Nanobody substitutions against Providencia immunity protein 42

The target is immunity protein 42 of a Providencia polymorphic toxin system, possibly a single domain of it: MSKNESWGNEKFVYGYCDFENYWGEDLSHVVLTHFVSGYFDITKKLLTSKEIYDIPNKAELKKVFTILFERNKIDSYDFWSLKLVTKSGEVYETKEPLRCTISIDDSEFVILGINGDAKTFYIAFSVMIGCNVKLEKVD

The starting binder is a nanobody (VHH): EVQLVESGGGLVQPGGSLTLSCAASGFTFSDYSMAWYRQAPGKKRELVAFIFNHGVAVYMDSVKGRFTISRDNAKNSVYLQMNSLRAEDTAVYYCAAKTNGSSKISWGQGTLVTVSS

Structure prediction before any mutation:
């Protein structure tokens, strides 16, 4: 298999996501979700979801989430969701999936993170400025 | 119209420090993510660090631990504190701005940082 191509017919690529916890406390677990969808074709494709557990405050975890995405394709956007549970029992989550697309110029390495002061989930790419969204407390 | 004006570049010895500033106007500053890029002669422009509109900062590995990006929304300004400078940090540094929902990046004119070897 070529170094520049994923499994099969050239449509998709593996992405490797780090996770950093700047919530201000230890987490019991986090659920990370990614899928690909379009503006015109809203079918969710390449859905990946993973739970990670026992994440200390200020931890920076390498390659804890692997995704599949499409590179250089019209009507193809990356969508991300996060739910976190703190050791103290609070739950926060994205209200709707965040559209934040890995550009043609970005590498396949992505940083995902959360910040407790801002109450945000953020995504950082290797070249393009990434995205962020508020996390909403679940009552 | 978005306007970004960098300042603070100059000549510094290896191991030294500089602070870059970027004054922004022509847009609602608190809606924008701000970034610093740099370009060495003969090389592609590369991201150095960025700071989301809500103040969370992200750093490329080459500068993590040495550079600090910050913003002051009251002064419509973003800063880059550069410590422990190395010869490979020599470049023109550009301030950049982007809204959360846009693919368009607005650029400043750049400020030259030279780290003498």

The site centres on target residues 115 to 132. Strands present N115, T120, Y122, A124, C131 and N132, and a loop supplies the hydrophobic run V127, M128 and I129, followed by G130. The nanobody lays CDR2 across the strands, while CDR1, CDR3 and the framework residues Y37 and L47 gather around the loop. Numbering is sequential along each chain and follows no antibody scheme.

All structures and binding changes here are computed, and none is measured in the lab. Each mutant is compared with its parent, the best design up to that point.

1. V56D is expected to be a weaker binder than the starting design. In the parent, V56 of CDR2 rests against target N115 and Y122. The mutant cannot be placed reliably on the target, so its contacts are unknown, but a carboxylate is probably costly to strip of water beside an aromatic ring.

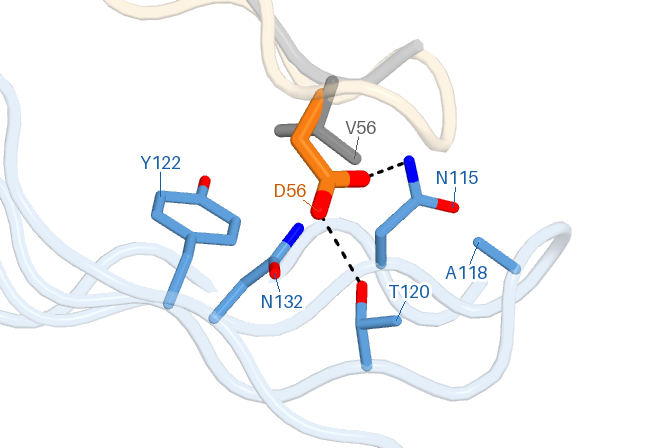
V56D is shown with the old side chain in gray, the new one in orange, and target residues including N115 and Y122 in blue. Only one of the repeated predictions is pictured each time, with dashes for its possible hydrogen bonds; some don't hold up in repeat predictions, and the text doesn't count them.

2. F52M leaves predicted binding about the same. F52, also in CDR2, lies across target Y122, G130, C131 and N132. Methionine gives up G130 and C131 but still spans Y122 and N132, and binder Y37 gains a hydrogen bond to the backbone of target I129. A long, flexible hydrophobe seems an adequate substitute for the ring, but it brings no advantage, and F52 stays.

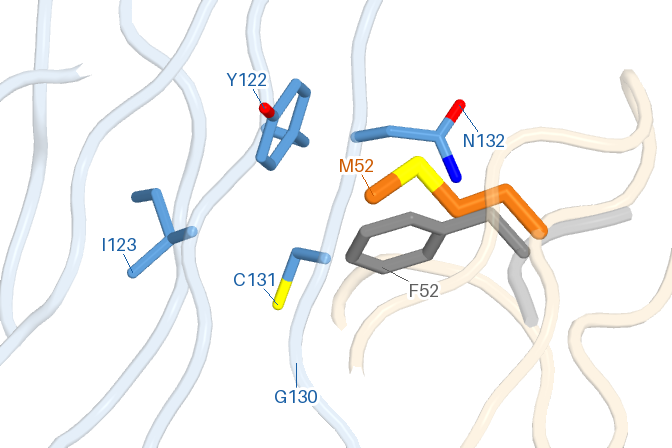
F52M is shown with target Y122, G130, C131 and N132.

3. V56N is computed to be unfavorable. No dependable model of the complex emerges to show what becomes of the valine's contacts with target N115 and Y122. Since the neutral amide also fares poorly, charge alone is unlikely to explain the aspartate result. The simpler reading is that this spot prefers a nonpolar side chain.

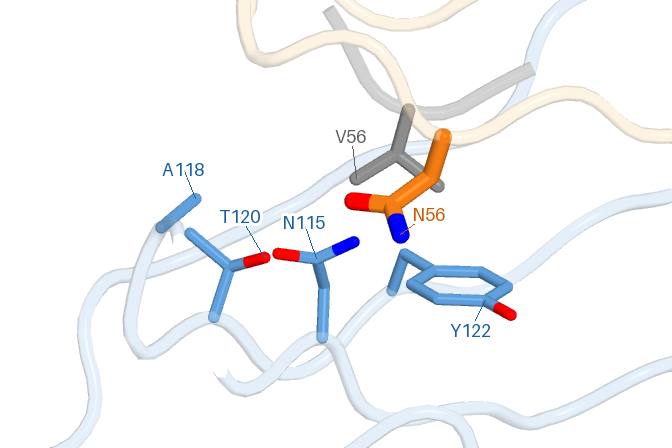
V56N is shown with target N115, A118, T120 and Y122.

4. V58W is expected to reduce affinity. V58 of CDR2 sits against target Y122 and A124. The indole may be too large and rigid for that space, although the mutant's binding mode is too uncertain to identify a clash.

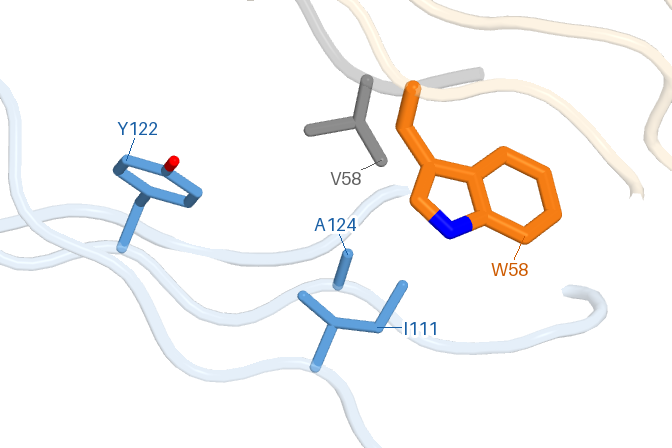
V58W is shown with target I111, Y122 and A124.

5. With N100R, predicted binding is reduced. N100 of CDR3 hydrogen-bonds to the backbone of target N132, an interaction that depends closely on distance and direction. The much longer arginine plausibly cannot reproduce that geometry, but there is no trustworthy structure of the mutant to check this against.

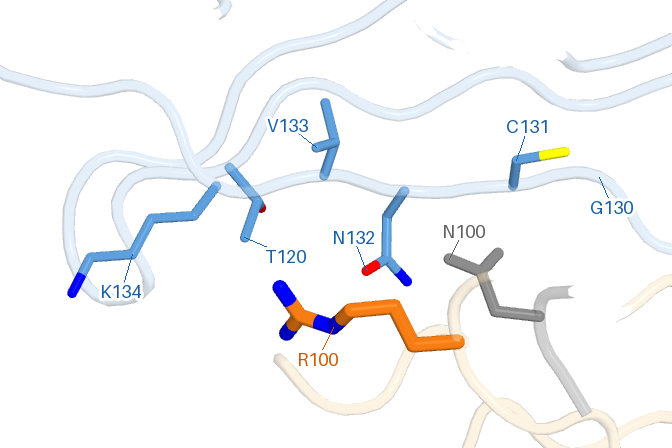
N100R is shown with target T120 and the stretch from G130 to K134.

6. F52A is expected to be a weaker binder. Alanine removes the ring that covers target Y122 and G130 through N132, and the nanobody no longer settles into a well-defined position. A methyl group presumably leaves empty the space that phenylalanine or methionine fills.

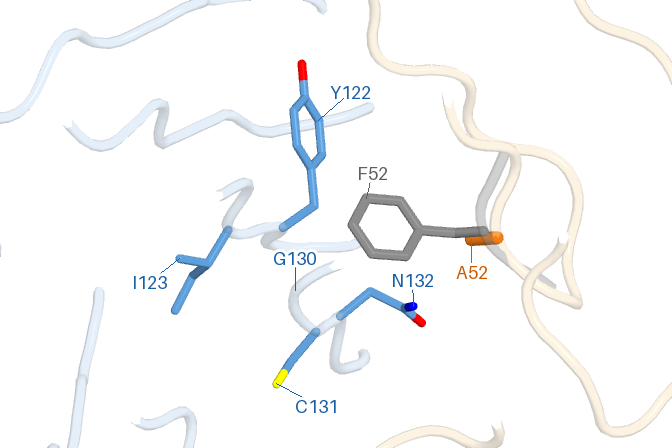
F52A is shown with target Y122, I123, G130, C131 and N132.

7. H54D is expected to enhance affinity greatly. H54 of CDR2 only grazes target A118, T120 and N132. Aspartate settles against A118 and hydrogen-bonds to T120, while binder F50 gains contact with target G130. A short hydrogen-bond acceptor appears to suit the threonine hydroxyl better than the imidazole does. The same residue is unfavorable at binder position 56, which shows how local these preferences are. H54D becomes the parent.

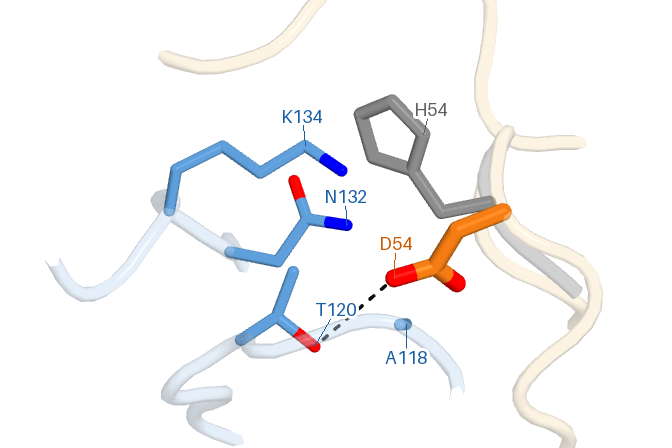
H54D is shown with target A118, T120, N132 and K134.

8. N53L is computed to be strongly unfavorable. N53 of CDR2 forms a hydrogen bond with target N132, whereas leucine finds no lasting contact with the target. The two side chains are similar in size, so the loss most likely reflects the missing amide.

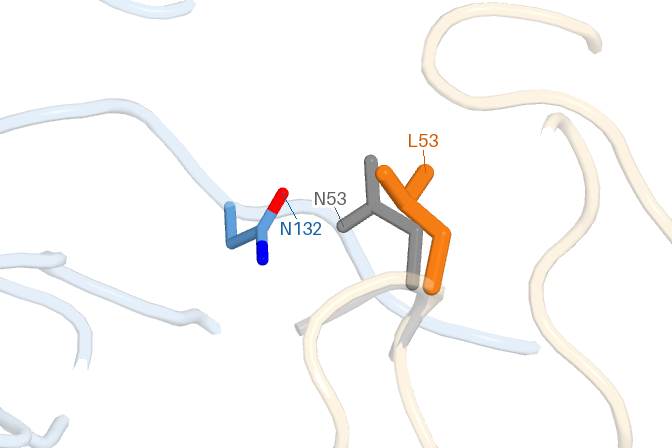
N53L is shown with target N132.

9. F52L reduces predicted binding. Leucine keeps the ring's contacts with target Y122, G130 and C131 but loses N132, and binder V58 comes away from Y122. Hydrophobicity alone seems insufficient here. Methionine, tolerated in the earlier parent, touches both Y122 and N132, which suggests that reach matters.

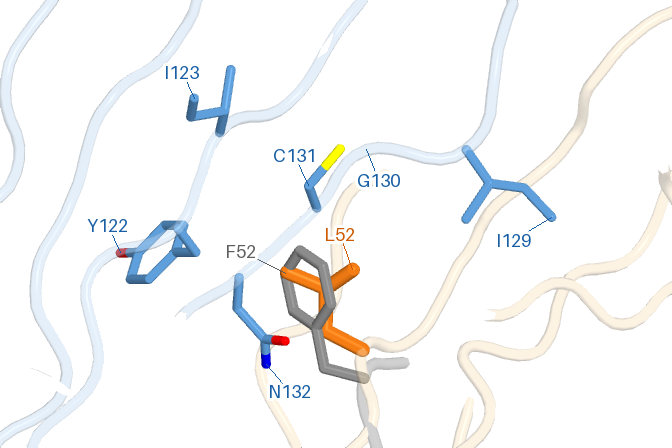
F52L is shown with target Y122 and the stretch from I129 to N132.

10. N100L is expected to reduce affinity. In this parent, N100 lies against target C131 as well as bonding to the backbone of N132. Leucine merely brushes N132, and binder F50 loses its contact with target G130. Taken with the arginine result, this points to a need for a side chain that is both compact and polar.

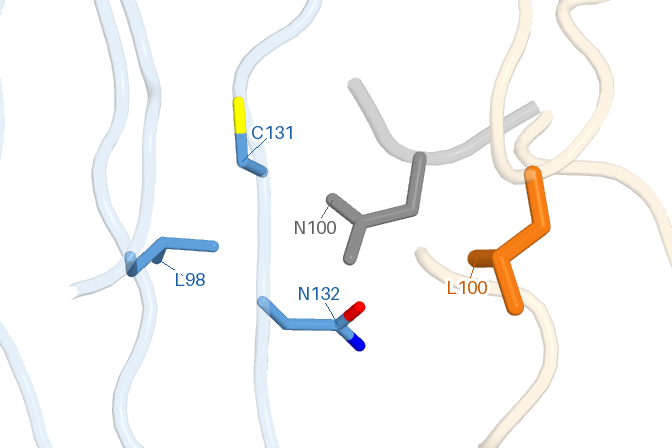
N100L is shown with target L98, C131 and N132.

11. F52V is expected to be a much weaker binder. Valine retains the contact with target N132 but loses Y122, G130 and C131. Short and branched at the beta carbon, it apparently covers too little of this surface, in keeping with a larger penalty than leucine's.

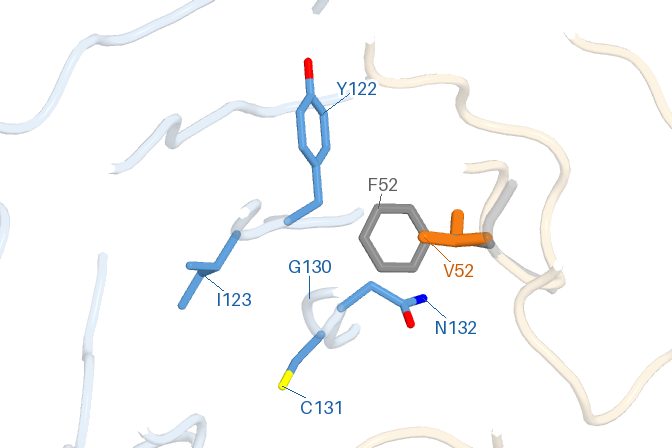
F52V is shown with target Y122, G130, C131 and N132.

12. With G101Q/S103D, predicted binding is improved. Both positions are in CDR3, at the margin of the interface. G101 grazes target R99, while Q101 has no persistent partner. S103 lightly touches target M128, and D103 does the same with both M128 and R99. Binder V58 also loses contact with target Y122. These contacts do not explain the gain. A loose attraction between D103 and R99 is conceivable, but neither substitution is tested alone, so neither can take the credit. Both pass into the new parent.

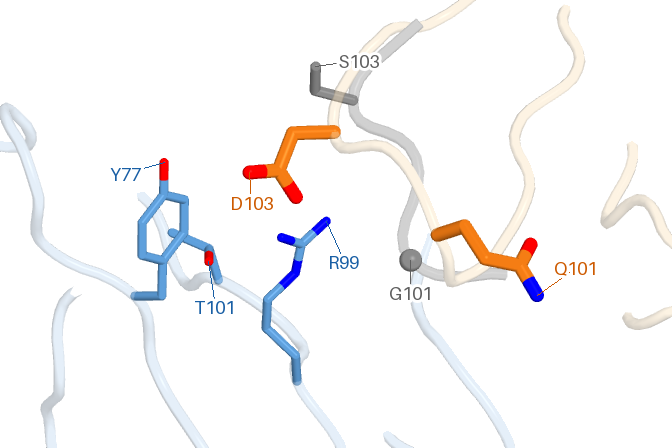
G101Q/S103D is shown with target Y77, R99 and T101.

13. F52Y/N100H is computed to be highly unfavorable. Y52 keeps target Y122, C131 and N132, loses G130, and adds a hydrogen bond to the backbone of I123. H100 makes no stable contact, giving up the asparagine's hold on target C131 and the N132 backbone. That loss would fit the other results at position 100, but the tyrosine may also contribute, and the two effects cannot be separated.

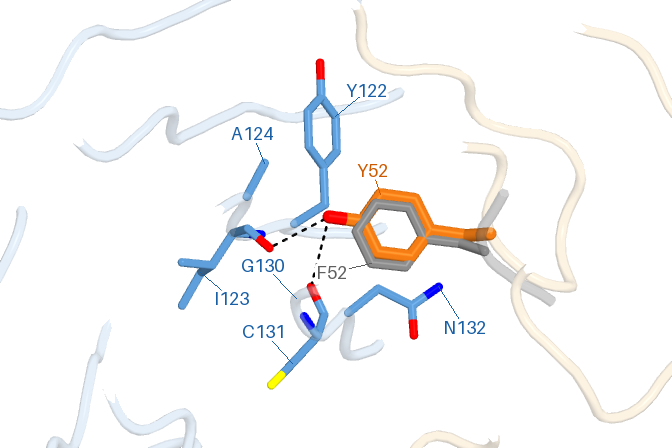
F52Y is shown with target Y122, I123, G130, C131 and N132.

14. N53V is expected to reduce affinity sharply. Like leucine, valine forfeits the hydrogen bond to target N132 and makes no steady contact in its place. The disturbance spreads: binder D54 loses its bond to target T120, binder N100 its bond to the N132 backbone, and binder M60 its contact with target S126. Binder V58 regains target Y122, and binder D61 forms a salt bridge with target K62 while approaching the like-charged target D18. The N53 amide may therefore help hold the surrounding polar contacts in register.

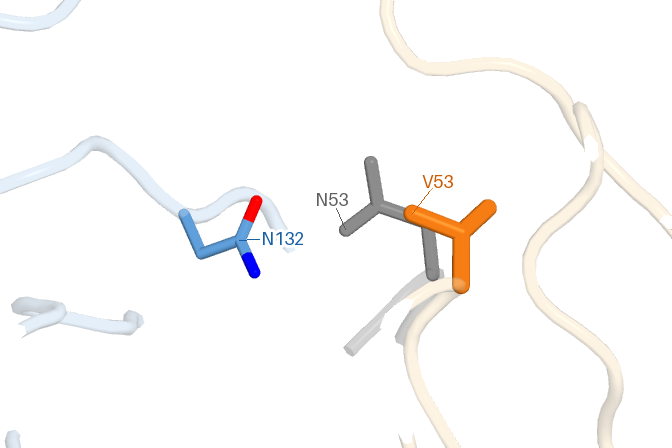
N53V is shown with target N132.

15. For V58M, predicted binding is essentially unchanged. V58 contacts only target A124 in this parent, and methionine extends to I111 and Y122 as well, while binder M60 leaves target S126. A flexible chain seems to fit where tryptophan may not, but the added packing yields no net benefit. The parent keeps V58.

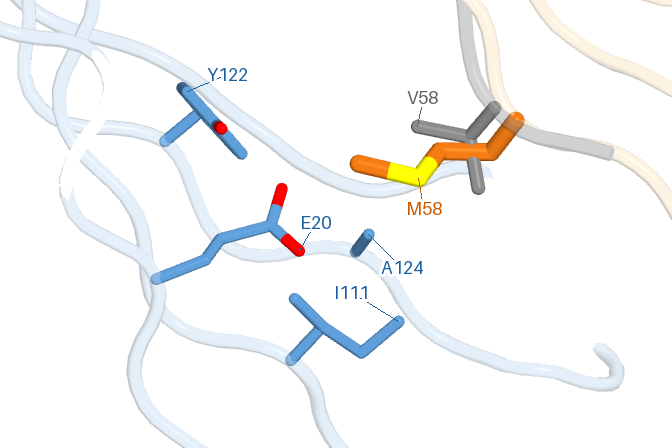
V58M is shown with target E20, I111, Y122 and A124.

16. S33N is expected to be a stronger binder. S33 of CDR1 scarcely reaches target I129 and G130, whereas asparagine hydrogen-bonds to the G130 backbone. Glycine leaves its main chain accessible, and the longer side chain probably supplies the reach to use it. Binder F50 loses contact with target I129, evidently at a tolerable cost. S33N is carried forward.

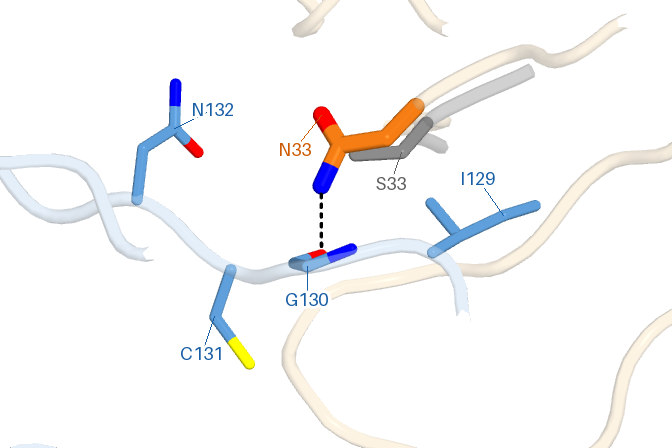
S33N is shown with target I129, G130, C131 and N132.

17. D54N greatly reduces predicted binding. In the current parent, D54 hydrogen-bonds to target N115 and T120 and rests on A118. Asparagine keeps only the bond to T120. Other contacts shift too: binder L47 moves from target V127 to S126, binder Y37 packs against V127, and binder V58 returns to target Y122. With size nearly constant, the likely cause is the loss of the charge or the exchange of an acceptor oxygen for a donor group.

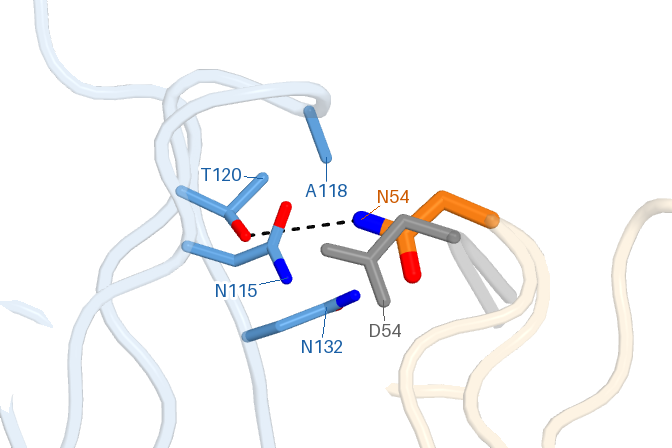
D54N is shown with target N115, A118, T120 and N132.

The best design of the series is S33N/H54D/G101Q/S103D. Its interface is modelled with confidence, and it is expected to be a much stronger binder than the starting design.

Its sequence is: EVQLVESGGGLVQPGGSLTLSCAASGFTFSDYNMAWYRQAPGKKRELVAFIFNDGVAVYMDSVKGRFTISRDNAKNSVYLQMNSLRAEDTAVYYCAAKTNQSDKISWGQGTLVTVSS

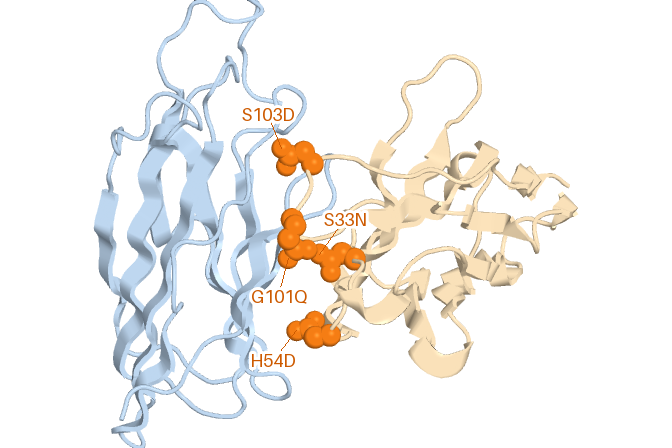
The whole final complex is shown with the target in pale blue, the binder in pale orange, and the side chains of S33N/H54D/G101Q/S103D as orange spheres.

Against this target, the predictions favor a hydrophobic centre bordered by short polar side chains. Binder position 52 needs enough length to span target Y122 and N132, which phenylalanine provides and methionine can match. Beside it, valine suits position 56, and valine or methionine suits 58. Binder A35, Y37, L47, F50, K98 and I105 surround the target loop from V127 to G130, although their preferences are untested.

Around that centre, the favored binder residues are aspartate at 54, facing target N115 and T120, asparagines at 53 and 100, both engaging target N132, and asparagine at 33, reaching the backbone of target G130. Binder Q101 and D103 are favored as a pair, for reasons that remain unclear.

In the binder, the predictions argue against small or branched aliphatic residues at 52, aliphatic residues at 53, histidine or asparagine at 54, aspartate or asparagine at 56, tryptophan at 58, arginine or leucine at 100, and the combination F52Y/N100H.